Variants of a minibinder against 6-carboxy-5,6,7,8-tetrahydropterin synthase

The target is bacterial 6-carboxy-5,6,7,8-tetrahydropterin synthase.

Target sequence: MTVIHDATNTGGQIVRVTATYSFEAAHFLPKVPEGHKCRRLHGHNYRVDVTVAGGLDARGFVLDYAELDAVVQPIIDELDHRCLNDIPGLDNPTSEILALWLRDRIAKKAGAKPTIRVWETPRYLVEVA

Starting binder sequence: GKYKVKLTEEAMELAKRLIKESGDPEKQSVMLPYTGKEIPGAEYQSIIYNEEEDSAFVVLSDKNNKVYGMFKAKADEEVEVLQ

Backbone model:
Amino acid sequence: MTVIHDATNTGGQIVRVTATYSFEAAHFLPKVPEGHKCRRLHGHNYRVDVTVAGGLDARGFVLDYAELDAVVQPIIDELDHRCLNDIPGLDNPTSEILALWLRDRIAKKAGAKPTIRVWETPRYLVEVA
Amino acid sequence: GKYKVKLTEEAMELAKRLIKESGDPEKQSVMLPYTGKEIPGAEYQSIIYNEEEDSAFVVLSDKNNKVYGMFKAKADEEVEVLQ
Repeated sequence: MTVIHDATNTGGQIVRVTATYSFEAAHFLPKVPEGHKCRRLHGHNYRVDVTVAGGLDARGFVLDYAELDAVVQPIIDELDHRCLNDIPGLDNPTSEILALWLRDRIAKKAGAKPTIRVWETPRYLVEVA
Repeated sequence: GKYKVKLTEEAMELAKRLIKESGDPEKQSVMLPYTGKEIPGAEYQSIIYNEEEDSAFVVLSDKNNKVYGMFKAKADEEVEVLQ
């Protein structure tokens, strides 16, 4: 299923749509130096923005929000209320690695590569495109 | 096995206070001693507070980061944990 429309159908205009998701998880960062506070198990209220770019369809939409949620929410649910280190591909779950993991999994199901933003705390984010 | 555990009001309020008093605006969780006896081997409860819901995701662990159980609860709510 492709949730992104060909921009050539809209005269070349590209529009970005962002949906916001959240989850709670614990992790530890096994590759930081001994004594670093992140080496001990701790957790965050994560925010994830998924941005999809495309042209407008005949309805005037970039995408159907319900179709996007149907792809993304199950992937978020794999992370929610977990220790991230137990999830395949997340044995070193920095925000950077988590953002790449999300992008790749969403892209595989959506048929197009989104931009992913991850806040593990409210002040700092990681963006991958 | 299945175990019934509770995040006590005392533990929740201590966690919230320690998060606020830490001086670190990025701190969202705290690790407290686990004083319950329901989950053998668990030494700590890490409390990840969700301010919007006034609830917590709780992870039971030991000094080696081994996880013994995880649950979501409001203060004083008894919940079931699989181990």

All structures and binding effects described here are computed rather than measured, and they may be mistaken.

1. The first mutant carries N65→Q in a binder loop. N65 rests against target F28, R40 and L41 and hydrogen-bonds to the backbone of R39 and L41. The mutant is predicted to bind worse than the starting design. Glutamine keeps both hydrogen bonds but loses the close fit against L41, which suggests that its extra methylene is awkward to accommodate here.

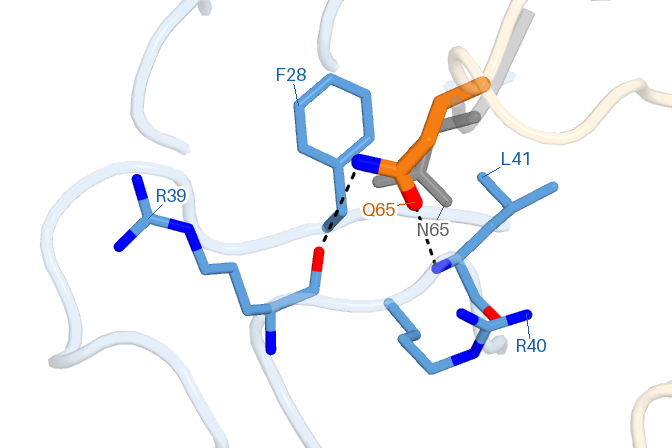
Binder N65→Q, with the old side chain in gray, the new one in orange, and target F28, R39, R40 and L41 in blue. Only one of the repeated predictions is pictured each time, with dashes for its possible hydrogen bonds; some don't hold up in repeat predictions, and the text doesn't count them.

2. Q28→L replaces a binder loop glutamine that lies against target H44 and N45, hydrogen-bonding to the former and to the backbone of the latter. The substitution is predicted to be severely damaging. Leucine only grazes N45. Its side chain cannot form hydrogen bonds, and the loss of this polar attachment probably accounts for much of the cost.

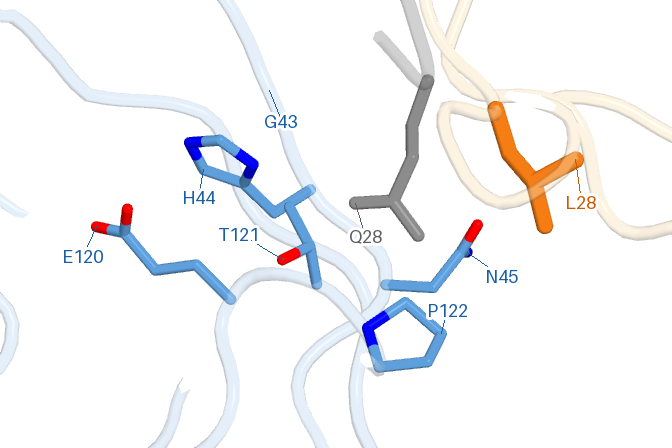
Binder Q28→L near target G43, H44, N45 and T121.

3. In the binder's third strand, F57→N exchanges a ring that touches target E24, A25, H81 and R82 for a small amide. Predicted binding is far weaker. Asparagine hydrogen-bonds to E24 and H81 but no longer reaches A25 or R82. New polar bonds, which must compete with water, appear to be poor compensation for the broad surface of the ring.

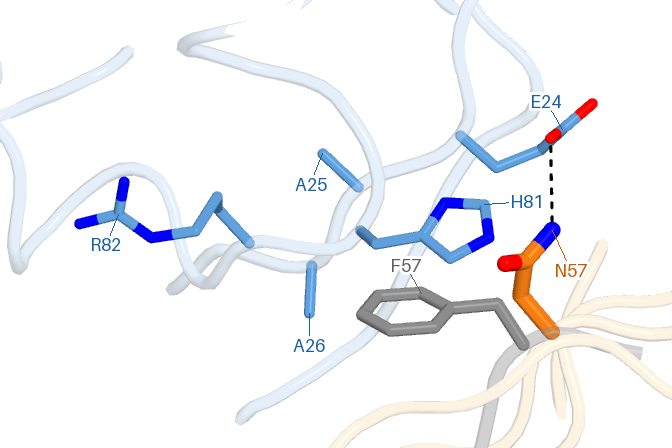
Binder F57→N beside target E24, A25, H81 and R82.

4. E26→D shortens an acidic side chain in a binder loop. The glutamate contacts target T121, R123 and Y124, with hydrogen bonds to T121 and the R123 backbone. This mutant is predicted to bind more tightly and becomes the best design so far. Aspartate keeps the T121 bond and the Y124 contact and forms a salt bridge with R123, while binder P25 settles against the same arginine. The shorter chain seems to place its charge better for pairing.

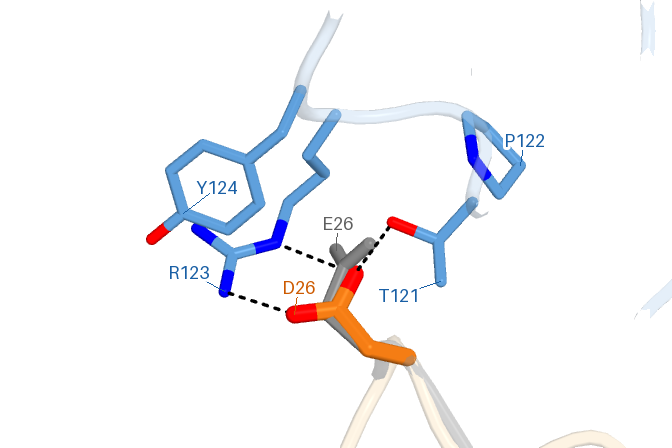
Binder E26→D with target T121, P122, R123 and Y124.

5. With D26 carried forward, F57→W/N65→I alters two binder sites: the ring that meets target E24, A25, H81 and R82, and the amide bonded to the backbone of target R39 and L41. The pair is predicted to impair binding greatly. Tryptophan retains only H81, and isoleucine touches target F28 and L41 without the hydrogen bonds. Binder V67 and M70 also lose target C83. An oversized ring, a missing amide or both could be responsible.

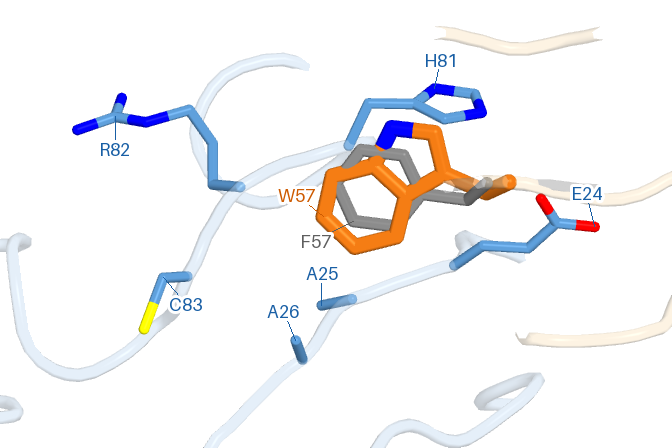
Binder F57→W among target E24, A25, H81, R82 and C83.

6. F57→Y adds a hydroxyl to the binder ring that sits against target E24, A25, H81 and R82. The mutant is predicted to bind much worse than the best design so far. Tyrosine hydrogen-bonds to the backbone of H81 and R82 but loses the packing against R82, and binder Q28, S29 and N50 fit less closely against the target. Making room for the hydroxyl may shift the binder enough to loosen other parts of the interface.

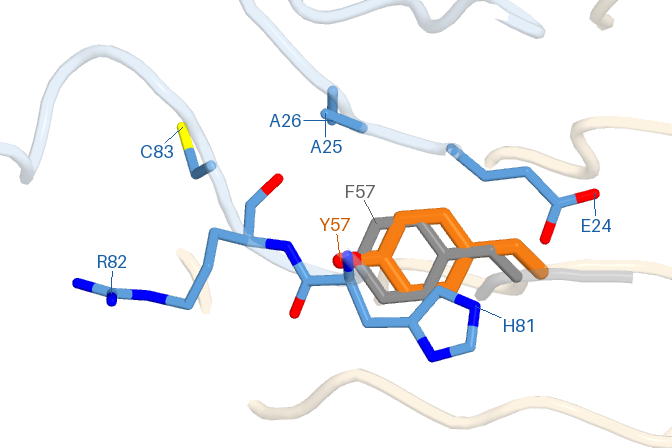
Binder F57→Y alongside target E24, A25, H81 and R82.

7. F57→L/M70→F changes neighboring binder strands. F57 spans target E24, A25, H81 and R82, while M70, in the fourth strand, leans on target R82 and C83. Together the substitutions are predicted to be damaging. Leucine holds only E24 and H81, whereas F70 adds H81 to the methionine's contacts, and packing elsewhere shows both gains and losses. A ring at position 70 apparently does not replace the one at 57, although the two effects are not separated.

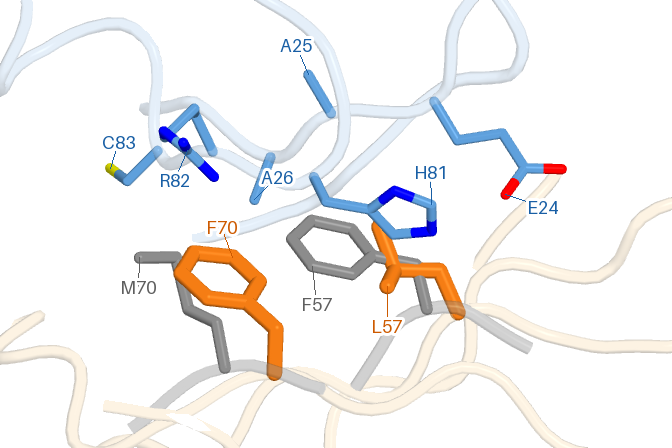
Binder F57→L/M70→F with target E24, A25, H81, R82 and C83.

8. Y49→A/F57→G removes two binder rings. Y49, in the second strand, bonds through its backbone to target N45, and F57 covers target E24, A25, H81 and R82. Much weaker binding is predicted. Alanine scarcely meets N45, glycine offers only a backbone hydrogen bond to E24, and binder N50 loses its hold on E24. The space left at position 57 is a plausible cause, but Y49→A may contribute.

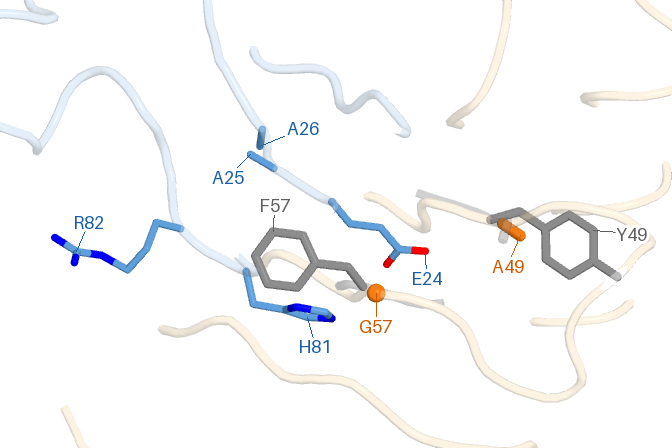
Binder Y49→A/F57→G, shown with target E24, A25, H81 and R82.

9. M31→W/V59→D acts on two binder residues that touch target L41: M31 in the first strand, which also meets target R40, and V59 in the third. The mutant is predicted to bind far more weakly. Tryptophan keeps only R40, and aspartate lies against target A26 and L41. Binder D26 loses its salt bridge, and binder Q28 its bond to the target N45 backbone. Placing a charge among nonpolar side chains is probably costly, though the bulky tryptophan may share the blame.

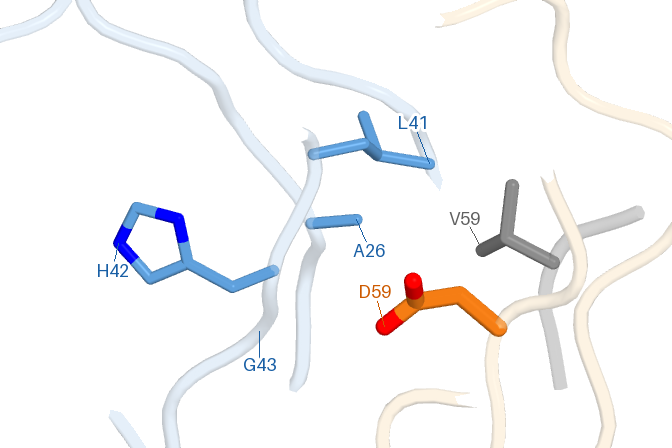
Binder V59→D near target A26, L41, H42 and G43.

10. Q28→N shortens the binder amide that hydrogen-bonds to target H44 and the backbone of N45. It is predicted to impair binding. Asparagine still touches H44 but makes neither bond. Taken with the leucine mutant, this suggests that the position needs both a polar group and the reach of glutamine.

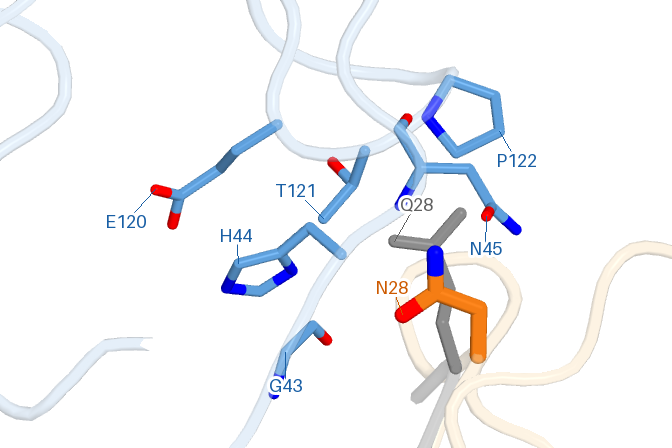
Binder Q28→N beside target G43, H44, N45 and T121.

11. In D26→N/F57→L, the binder aspartate paired with target R123 becomes neutral, and the ring against target E24, A25, H81 and R82 becomes aliphatic. The prediction is for worse binding. Asparagine preserves the contacts with target T121 and Y124 but lacks the salt bridge, and leucine falls short of R82. Either loss could explain the result.

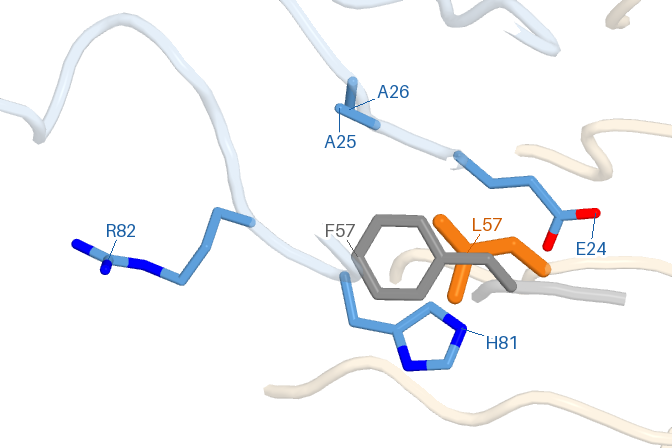
Binder F57→L with target E24, A25, H81 and R82.

12. V5→M lies in a binder loop, at a position with no lasting contact with the target. The substitution is predicted to be tolerated, with binding about the same, and it is not carried forward. Methionine likewise makes no stable contact, which probably explains the neutral result. Binder M70 loses its contact with target C83 at no evident cost.

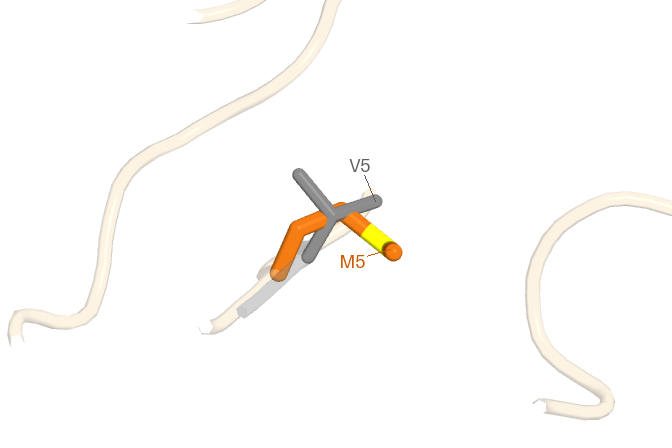
Binder V5→M, with no target residue near enough to be drawn.

13. D26→A removes the binder carboxylate that bonds to target T121 and pairs with R123, on a side chain that also touches Y124. This mutant is predicted to bind more weakly. Alanine is left with a simple contact to T121. Since the substitution is made alone, it supports the inference that aspartate's interactions with this target loop are useful.

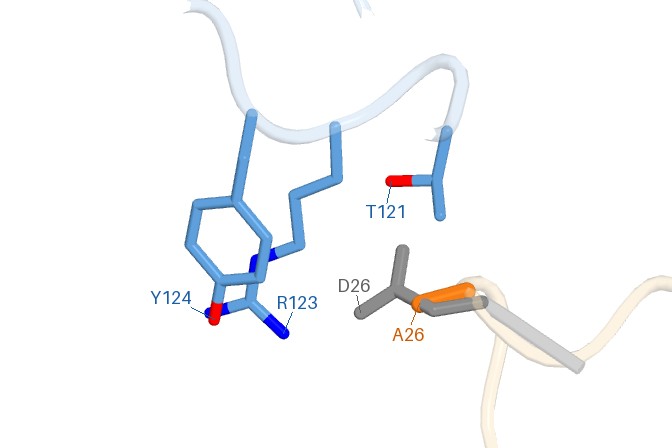
Binder D26→A next to target T121, R123 and Y124.

14. K63→V/M70→R replaces a binder loop lysine that only brushes target R40, along with the methionine that rests on target R82 and C83. The combination is predicted to be advantageous, and both substitutions join D26 in the best design so far. Valine remains marginal to the interface. Arginine lies along R82 despite their like charges and hydrogen-bonds to the backbone of target H81. That bond may outweigh the repulsion, but removing a positive charge near R40 could also help, so neither substitution can be credited alone.

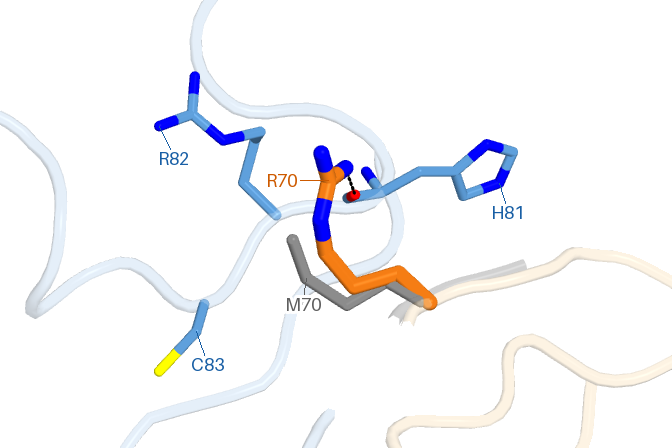
Binder M70→R with target H81, R82 and C83.

15. S29→N/N50→H changes two polar binder residues. S29, in the first strand, fits against target G43 and bonds to its backbone, while N50, in the second, hydrogen-bonds to target E24. The pair is predicted to be damaging. N29 keeps the bond but not the close fit, and H50 only skims target E24 and N45. Binder Q28 also loses its hydrogen bonds, although binder D26 gains contacts. One or both larger side chains may disturb a closely spaced polar network.

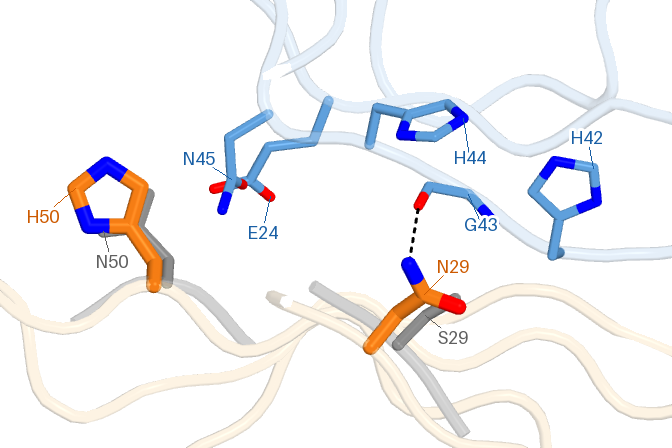
Binder S29→N/N50→H near target E24, G43, H44 and N45.

16. Y49→Q/V59→M substitutes the binder tyrosine whose backbone bonds to target N45 and the valine that touches target L41. The mutant is predicted to bind worse. Glutamine preserves the backbone bond, and methionine reaches target A26, R82 and C83 as well as L41. These contacts do not explain the decline; crowding or the loss of two good strand-forming residues is possible.

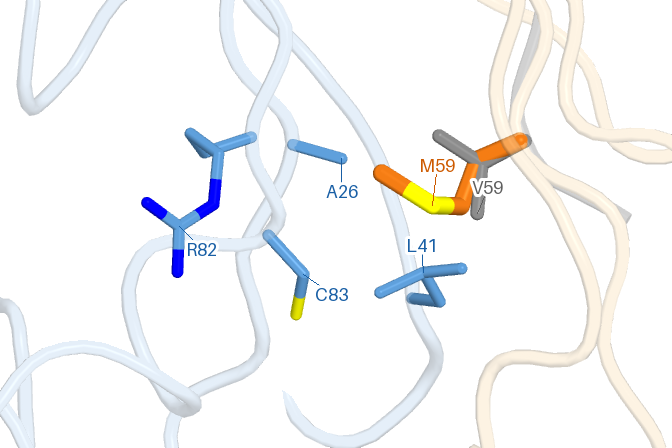
Binder V59→M among target A26, L41, R82 and C83.

17. V5→M/S46→V combines a substitution at the binder loop position that lacks stable target contact with one in the second strand, where serine hardly reaches target L41. The pair is predicted to improve binding, and both are kept. M5 stays out of the interface, while V46 nestles against target L41 and H42. Because V5→M alone is neutral in an earlier background, S46→V is the likely source of the gain, adding nonpolar surface with a side chain well suited to a strand.

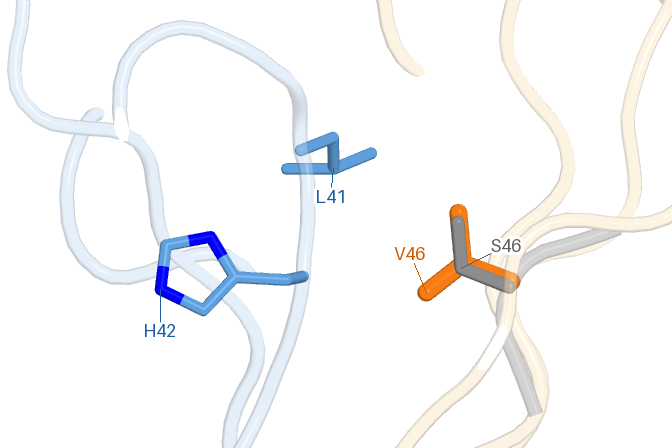
Binder S46→V beside target L41 and H42.

The best design overall is this last mutant, which differs from the starting binder by V5→M/E26→D/S46→V/K63→V/M70→R. It is predicted to bind far better than the start, and its interface is modelled with confidence.

Final binder sequence: GKYKMKLTEEAMELAKRLIKESGDPDKQSVMLPYTGKEIPGAEYQVIIYNEEEDSAFVVLSDVNNKVYGRFKAKADEEVEVLQ

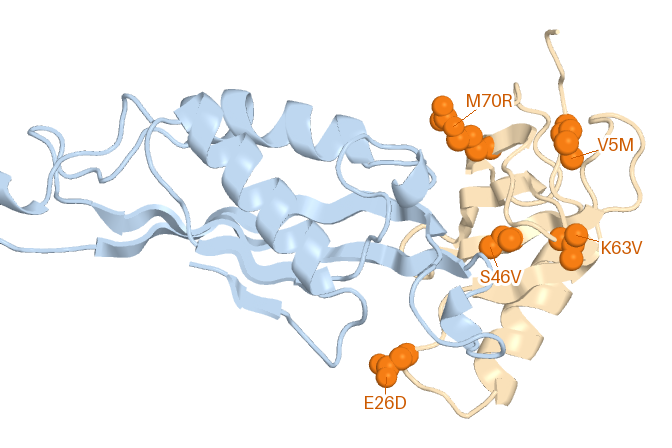
The final complex, with the target in pale blue, the binder in pale orange, and the side chains that differ from the start as orange spheres.

Against this target, the predictions favor phenylalanine at binder position 57, spanning target E24, A25, H81 and R82. Every mutant that replaces it fares worse, those with leucine least so, although only asparagine and tyrosine are tested alone. Around target L41, the favored surface is nonpolar and moderate in size, with methionine at binder position 31 and valines at 46 and 59.

At the polar positions, the predictions favor side chains of a particular length. Binder position 26 suits aspartate, which engages target T121 and R123. Position 28 suits glutamine, which reaches target H44 and the N45 backbone, and position 65 suits asparagine, which fits the backbone of target R39 and L41. Binder S29 and N50 are best retained as a pair for their bonds to target G43 and E24, and binder R70 is favored in combination with V63. The salt bridge from binder K72 to target E24 is present in both the starting and final designs, but no mutant tests it.

The predictions argue against removing the charge at binder position 26, resizing the amides at 28 and 65, or making position 57 polar. With less certainty, since the evidence comes from paired substitutions, they also disfavor charge or extra length at 59 and extra bulk at 31 and 57. Added hydrogen bonds and contacts are not enough in themselves: the favored designs gain them while leaving the rest of the interface largely in place.